The target is a DUF1788 domain-containing protein from Leptospiraceae bacterium.

Target sequence: MFLNCTAHKLTEEQINTIRELYTEVIVELKDDNSILHSKLVNCPSEIGELQELARNLLEYLKVKYSESKGKLVIHFPIGSPAFNALFFRHQERENLPLCFVFSHTERKSVDEKQEDGSVIKRSIFQFVKFIEI

Starting minibinder sequence: SRAEELFEAAEGDKELMQAALALLFKFLLRSEFADEEELQAVVDTLDRWIEELGLPEQEERQLRAVMREIVEEQREAIRRRAAQ

Computed backbone of the complex, before any changes:
């Protein structure tokens, strides 16, 4: 199972790579647990609430780890940097063999021709690979 | 280290910098530091990388508060091992 926790939709390149390297079973946290995803997107500012949210995500991931029979790949980031630090602290304390991946994208400059014949440069982001952490 | 290579290769890409930061946090959490000097080297690197992320002030304060908790736990662990 590949679980997308991020706020971003997966591109076709990402989906093709997931199916090649990992699994055909792709789950969106946004769809599977919309309440948890909403709290992560709108991360609280109080540290006690961040700690509770981190515990809730870890408990959800334990369920998904069991459902996937230990073949779970988790696509990050989600939440604030402070949340991520607390979350990884909890995950390390429980010593769970969870696999986390980040997307490596590269910024490419492409020329765009305007109606008046001028050329402007635009930045696009292209998916390269997943980075396992 | 893998984290340092990733952070330097990022060239200001915020998502890659966050991935490098996650790797360094996991190293901080998992390591048994021999002394304060070893720990401080990691702390100094974290401090620099957090500054380079350019987070909003509130988010930076939260991240640094969490970092201070983790670092203090590691300092206490160093002191306990030294007392044995």
């Amino acid at each position: 199972m590949f679980l997308n926790c991020t706020a971003h939709k997966l591109t076709e390149e990402q989906i093709n790579t997931i199916r090649e390297l990992y699994t055909e079973v792709i789950v969106e946290l946004k769809d599977d647990n919309s309440i948890l995803h909403s709290k992560l997107v709108n991360c609280p500012s109080e540290i006690g609430e961040l700690q509770e949210l981190a515990r809730n995500l870890l408990e959800y991931l334990k369920v998904k780890y069991s459902e996937s029979k230990g073949k779970l790949v988790i696509h990050f980031p989600i939440g604030s940097p402070a949340f991520n630090a607390l979350f990884f602290r909890h995950q390390e304390r429980e010593n769970l063999p969870l696999c986390f991946v980040f997307s490596h994208t590269e910024r490419k400059s492409v020329d765009e021709k305007q109606e008046d014949g001028s050329v402007i440069k635009r930045s696009i982001f292209q998916f390269v690979k997943f980075i396992e952490i | 280290s893998r984290a340092e290579e990733l952070f330097e290769a990022a060239e200001g890409d915020k998502e890659l910098m966050q991935a490098a930061l996650a790797l360094l946090f996991k190293f901080l959490l998992r390591s048994e530091f021999a002394d304060e000097e070893e720990l401080q080297a990691v702390v100094d690197t974290l401090d620099r990388w957090i500054e380079e992320l350019g987070l909003p002030e509130q988010e930076e304060r939260q991240l640094r508060a969490v970092m201070r908790e983790i670092v203090e736990e590691q300092r206490e662990a160093i002191r306990r091992r030294a007392a044995q």

All structures and effects described here are predictions from a structural model, plausible but never checked by experiment.

## Variant 1: positions 30 and 73

The binder gets methionine in place of Arg30 and glutamine in place of Glu73. Arg30 forms a salt bridge with the target's Glu92, and Glu73 pairs with the target's Arg89 and Arg93. This variant comes out far behind in the prediction, so the starting design is still the current lead. Both neutral replacements only graze the target, and binder Lys26 also loses its bridge to Glu92. Lost charge pairing is the likely cause, though the two mutations cannot be judged separately.

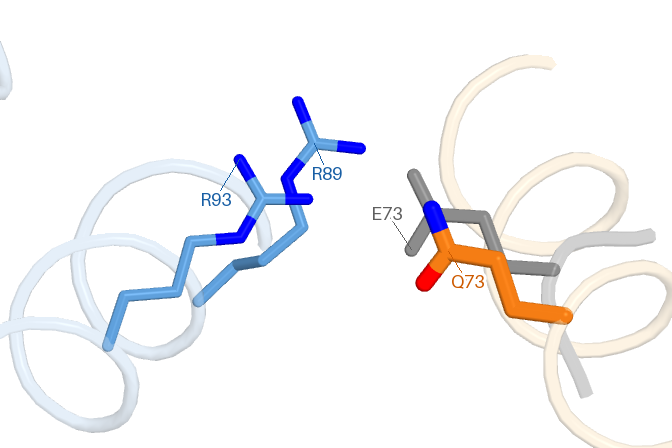
Glutamine in place of Glu73 near target Arg89 and Arg93, with the old side chain gray, the new one orange and target residues blue. Each close-up shows one of several predicted models, with close polar atoms joined by dashes; the text goes by what most predictions agree on, which may be fewer bonds.

## Variant 2: position 59

Alanine goes in place of binder Glu59, which only brushes the target's Pro81. The prediction puts this level with the current lead, and it is not kept. Ala59 makes no lasting contact, suggesting the glutamate contributes little.

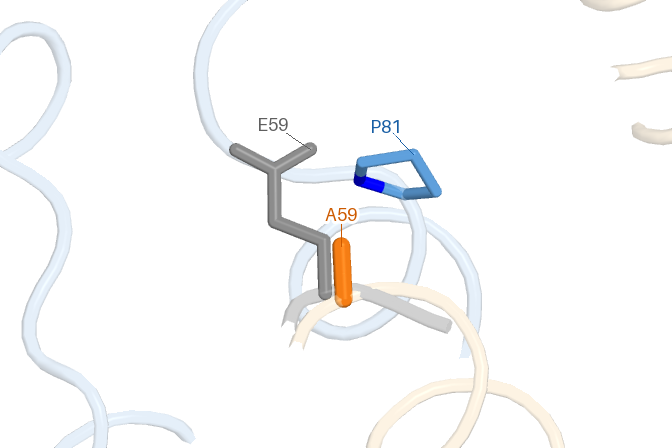
Alanine in place of Glu59, with target Pro81.

## Variant 3: positions 19 and 70

Here the binder has leucine in place of Ala19, which rests on target Phe102, and arginine in place of Ile70, which rests on target Arg89. The pair comes out far behind and is dropped. The model cannot place the binder reliably, so there are no contacts to interpret. Crowding at Phe102 and repulsion from Arg89 are both possible.

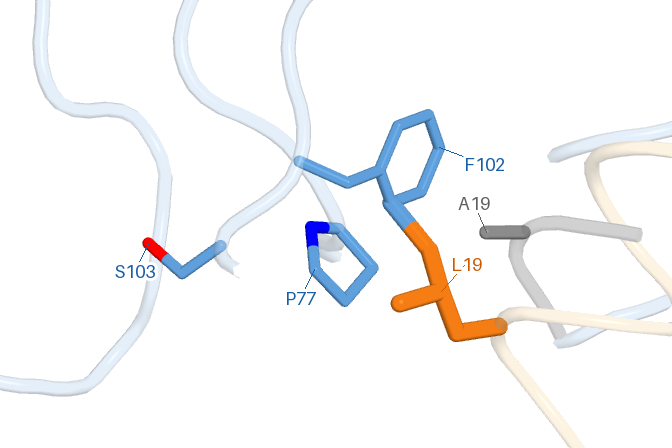
Leucine in place of Ala19, with target Pro77, Phe102 and Ser103.

## Variant 4: position 13

Glutamate goes in place of Asp13, a binder loop residue that skims target Thr105. The predicted result is a tie, and the aspartate stays. The longer side chain keeps the same charge and still only skims Thr105.

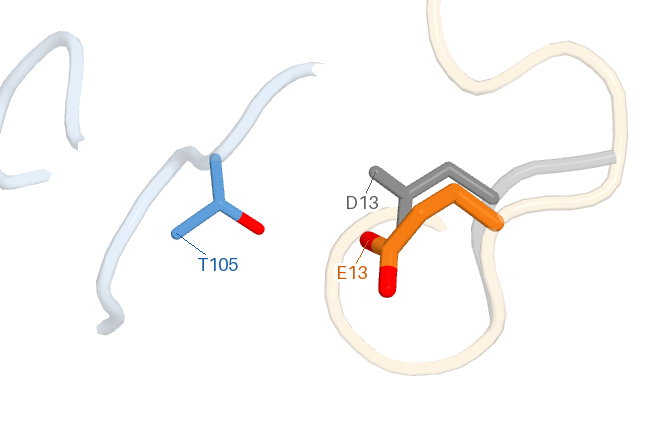
Glutamate in place of Asp13, with target Thr105.

## Variant 5: position 16

This variant puts lysine in place of Leu16, on the binder's second helix against target His104. It comes out behind the current lead. Lysine still lies against His104, so the contacts offer no clear explanation, though a charged group may suit the spot less than a branched hydrocarbon.

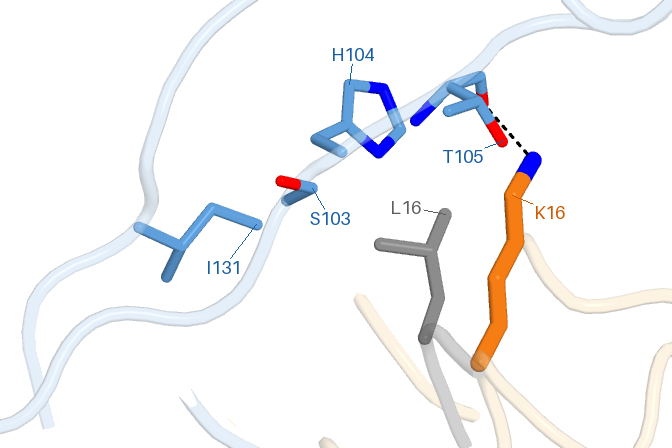
Lysine in place of Leu16, with target Ser103, His104, Thr105 and Ile131.

## Variant 6: position 6

On the binder's first helix, lysine goes in place of Leu6, which sits against target Ile131. In the prediction, this one comes out behind. Lys6 has no persistent contact, and binder Arg2 loses its hydrogen bond to the backbone of target Glu132. The leucine's hydrophobic contact probably helps hold this helix against the target.

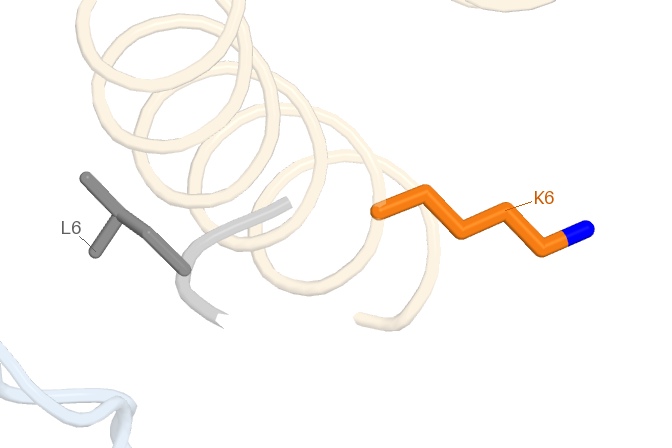
Lysine in place of Leu6, with the old binder overlaid on the new pose and no target residue near enough to draw.

## Variant 7: position 26

The mutation is histidine in place of binder Lys26, which hydrogen-bonds to target Gln91, forms a salt bridge with Glu92 and lies against Ile133. The variant comes out behind, and lysine stays. His26 touches Phe88 and Ile133 but makes neither polar interaction, while contacts shift around binder Leu16 and Ala19. Histidine is shorter and mostly uncharged, which likely makes it a poor stand-in.

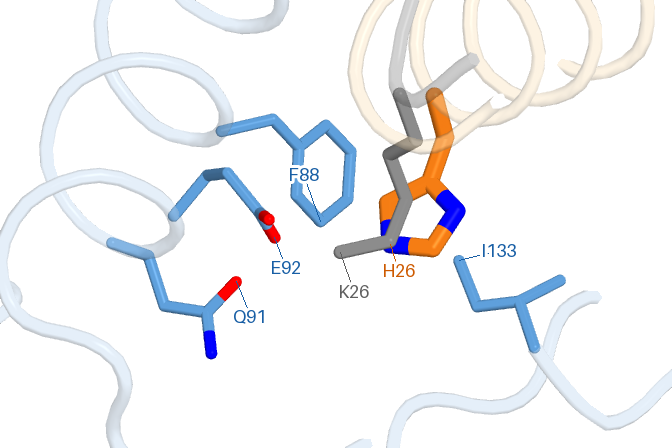
Histidine in place of Lys26, with target Phe88, Gln91, Glu92 and Ile133.

## Variant 8: position 19

Tryptophan goes in place of binder Ala19, the small residue facing target Phe102. The prediction places it behind the current lead. The big ring reaches target Phe76, Pro77, Phe102 and Ile133, but binder Leu6 comes away from Ile131. The bulk may gain local contacts at the cost of the fit elsewhere.

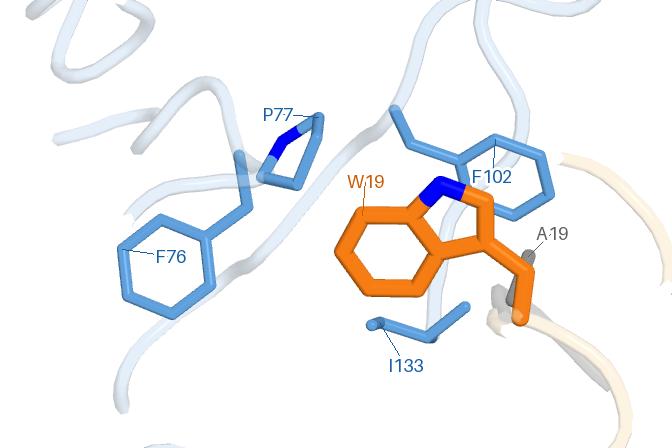
Tryptophan in place of Ala19, with target Phe76, Pro77, Phe102 and Ile133.

## Variant 9: positions 62 and 63

The binder's fourth helix takes tyrosine in place of Gln62 and valine in place of Leu63. Gln62 hydrogen-bonds to the backbone of target Ser45, and Leu63 covers target Pro81 and Ala82. Together they come out behind. Val63 keeps the leucine's partners, while Tyr62 trades the hydrogen bond for packing on Ile47, Leu50 and Ala82. New contacts appear elsewhere, but binder Leu16 leaves His104. The binder may be reseating less favorably, and neither mutation can be singled out.

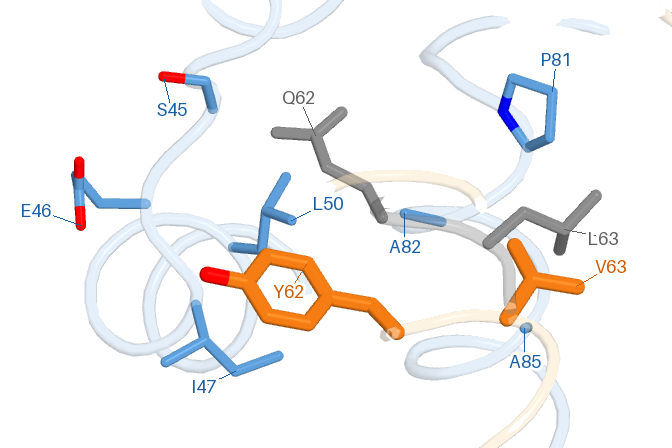
Tyrosine in place of Gln62 and valine in place of Leu63, with target residues including Ser45, Ile47, Leu50, Pro81 and Ala82.

## Variant 10: position 69

Next is tryptophan in place of binder Glu69, a salt-bridge partner of target Arg89. The variant comes out about even and is not adopted. Trp69 lies across target Gln51, Leu86 and Arg89, so added packing plausibly offsets the lost charge pair.

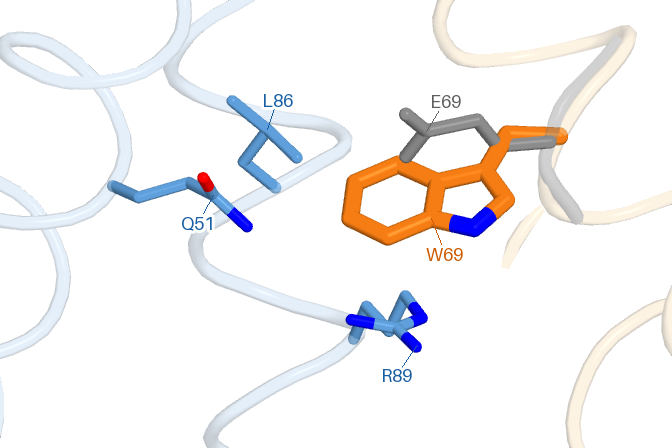
Tryptophan in place of Glu69, with target Gln51, Leu86 and Arg89.

## Variant 11: position 19

Tyrosine goes in place of binder Ala19, next to target Phe102. This comes out far behind in the prediction. Tyr19 touches only Phe102, and binder Leu16 loses His104. Every larger residue tried here belongs to a losing variant, which suggests tight space. Tryptophan, although bigger, may suffer less because it finds extra partners.

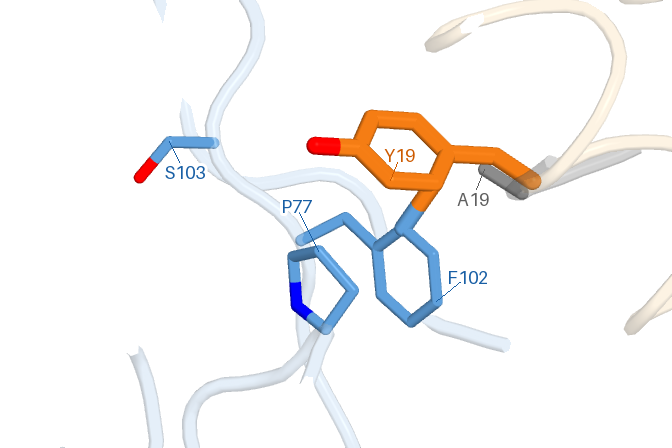
Tyrosine in place of Ala19, with target Pro77, Phe102 and Ser103.

## Variant 12: position 22

One helical turn along, phenylalanine goes in place of binder Ala22, which touches target Phe88 and Phe102. The variant comes out ahead in the prediction and becomes the current lead. Phe22 keeps both partners and adds Pro81, Asn84 and Ala85, while binder Gln62 picks up Ile47. The ring probably fills a largely hydrophobic hollow that alanine leaves empty.

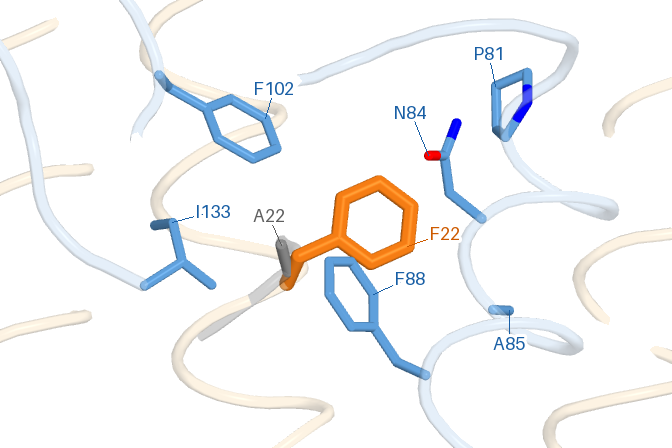
Phenylalanine in place of Ala22, with target Pro81, Asn84, Ala85, Phe88, Phe102 and Ile133.

## Variant 13: positions 29 and 59

Building on Phe22, the binder gets valine in place of Leu29 and aspartate in place of Glu59. Leu29 lies against target Phe88, Arg89 and Glu92, and Glu59 hardly reaches target Pro81. The prediction puts this pair ahead, and both mutations join the current lead. Val29 gives up Phe88, Asp59 settles against Pro81, and binder Lys26 now packs against Glu92, while binder Arg30, Gln62 and Leu63 each shed some packing. Shorter side chains may allow a snugger fit, but the contacts do not show which mutation matters.

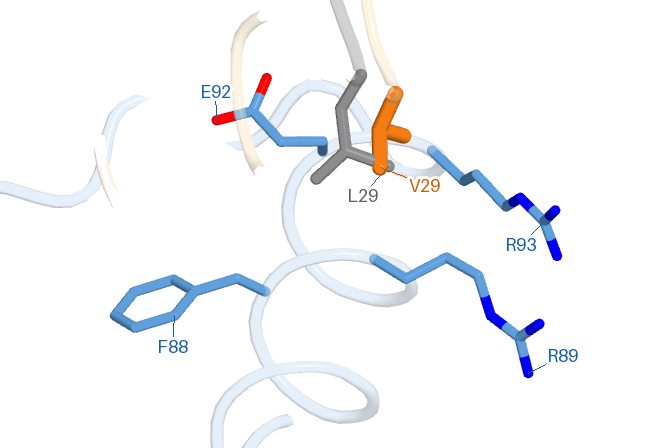
Valine in place of Leu29, with target Phe88, Arg89, Glu92 and Arg93.

## Variant 14: position 18

Methionine goes in place of binder Gln18, which has only a glancing contact with target Phe102. The prediction hardly moves, so glutamine stays. Met18 reaches target Pro81, but that extra contact seems to add little.

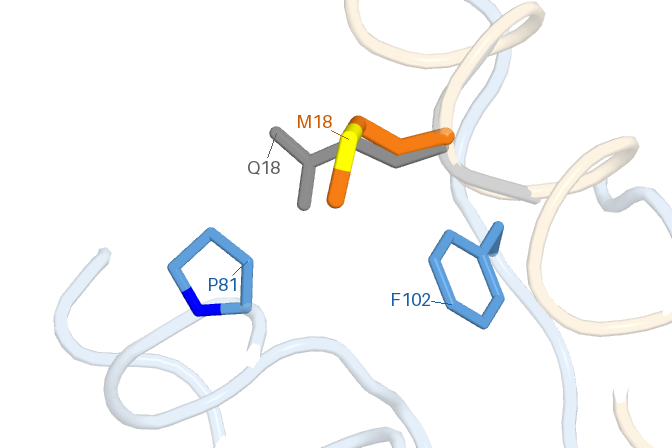
Methionine in place of Gln18, with target Pro81 and Phe102.

## Variant 15: position 22

This one has tyrosine in place of binder Phe22, whose ring sits against target Pro81, Asn84, Ala85 and Phe88. It comes out level, and phenylalanine is retained. Tyr22 touches Asn84, Phe88 and Phe102 but lets go of Pro81 and Ala85. Either ring apparently fills the hollow, with no net gain from the hydroxyl.

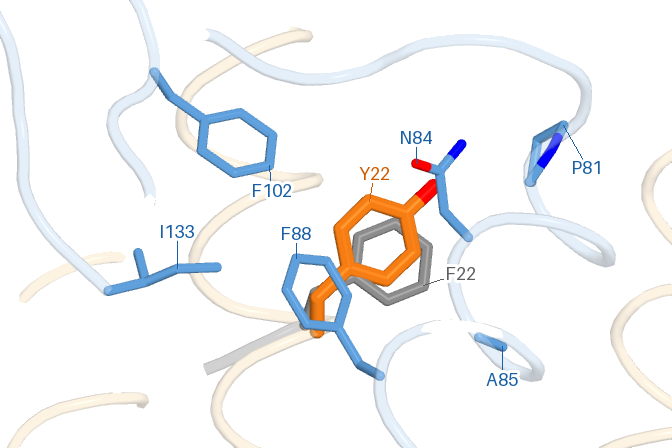
Tyrosine in place of Phe22, with target Pro81, Asn84, Ala85, Phe88, Phe102 and Ile133.

## Variant 16: position 70

Leucine goes in place of binder Ile70, which leans on target Arg89. The variant comes out behind the current lead. Leu70 still meets Arg89, and a few contacts are even gained elsewhere, so the interface does not explain the result. Isoleucine's branching may simply fit better.

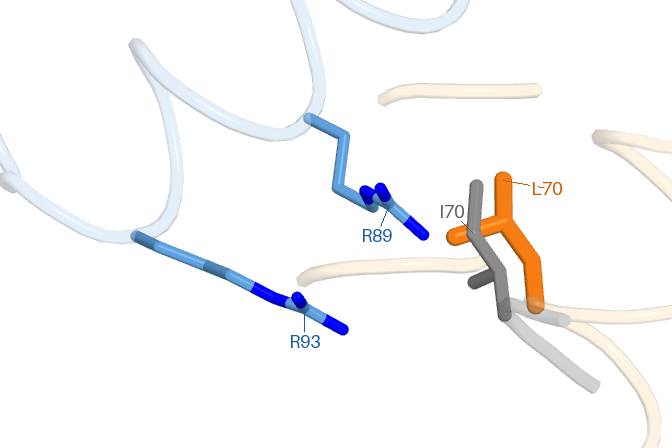
Leucine in place of Ile70, with target Arg89 and Arg93.

## Variant 17: position 55

In a binder loop, tyrosine goes in place of Leu55, which touches target Pro81. This variant comes out ahead and takes over as the current lead. Tyr55 also sits on Pro81, and in another loop binder Asp13 now packs against target Thr105 and hydrogen-bonds to its side chain and backbone. Aromatic rings often stack well on proline, which may explain the gain, perhaps helped by the new bonds.

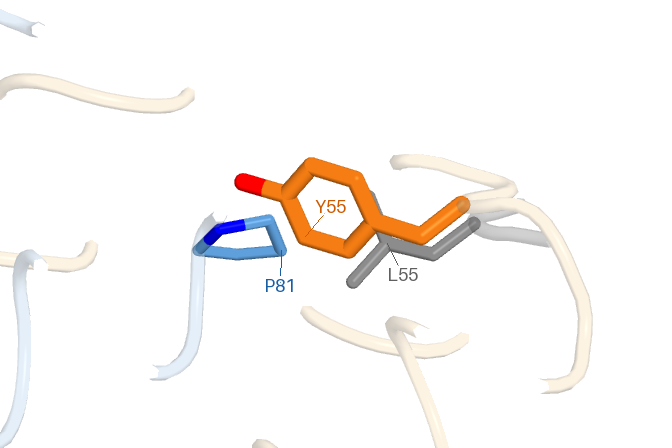
Tyrosine in place of Leu55, with target Pro81.

## Variant 18: position 26

Methionine goes in place of binder Lys26, which now packs against target Phe88, Glu92 and Ile133 while bonding to Gln91 and Glu92. It comes out behind in the prediction. Met26 preserves the packing but neither polar bond, and binder Glu73 loses its bridge to Arg89. Since histidine loses the same bonds to Gln91 and Glu92, the lysine's charged tip is probably what counts.

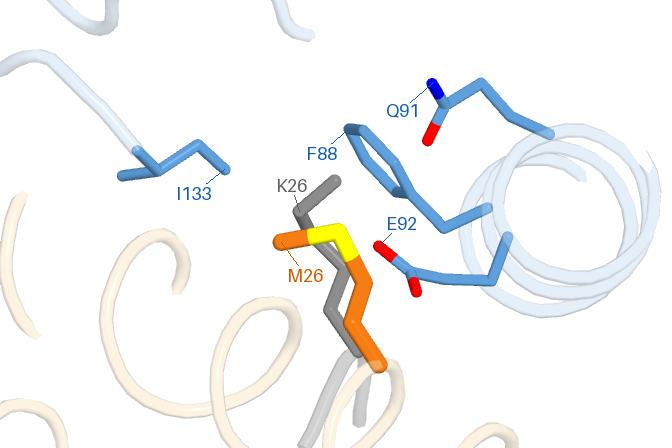
Methionine in place of Lys26, with target Phe88, Gln91, Glu92 and Ile133.

## Variant 19: position 11

Glycine goes in place of Glu11, a binder loop residue with no regular target contact. The two designs come out about even, and the current lead stands. Gly11 also stays clear of the target, which fits the lack of effect.

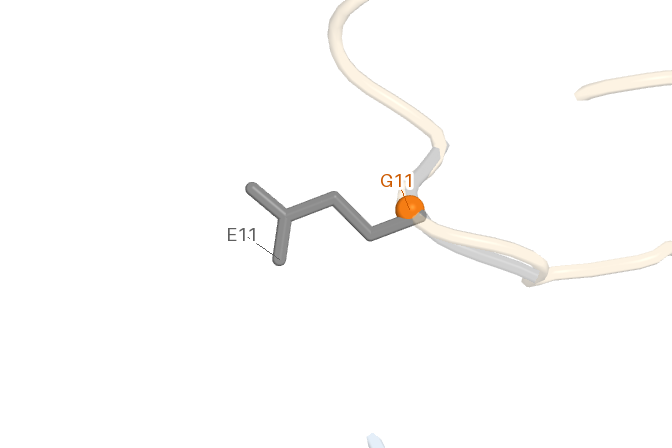
Glycine in place of Glu11, with no target residue close enough to draw.

## What this target wants from a binder

The best design is variant 17, carrying Phe22, Val29, Tyr55 and Asp59. It comes out far ahead of the starting design in the prediction, with a confidently modelled interface.

Final sequence: SRAEELFEAAEGDKELMQAALFLLFKFLVRSEFADEEELQAVVDTLDRWIEELGYPEQDERQLRAVMREIVEEQREAIRRRAAQ

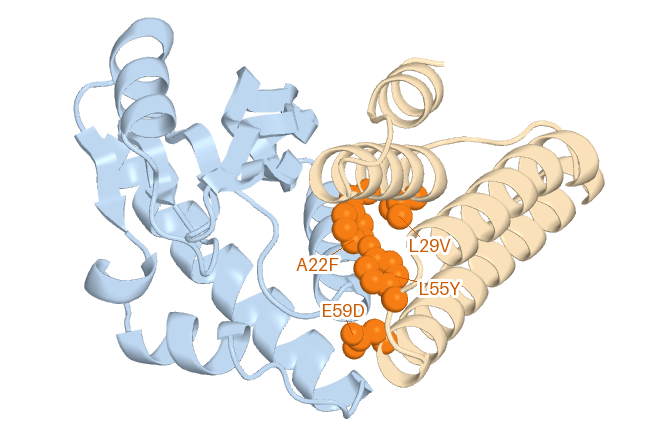
The final complex, with the target pale blue, the binder pale orange and the side chains changed from the start as orange spheres.

The predictions favor an aromatic ring at binder position 22, in the hollow by target Phe88 and Phe102, and tyrosine at 55 against target Pro81. They prefer binder Leu6 on Ile131 and Leu16 on His104 to lysine at either site, and Ile70 on Arg89 to leucine. Val29 and Asp59 are supported only as a pair.

Around the target's charged helix, they favor complementary charges: binder Lys26 reaching Gln91 and Glu92, and, on the evidence of a double mutation, keeping Arg30 and Glu73. Binder position 69 accepts either glutamate or tryptophan, and the changes tried at 11, 13 and 18 make little difference.

The main things the predictions warn against are enlarging binder Ala19, removing the charge of Lys26, and giving up an established contact for bulk that unsettles the rest of the interface.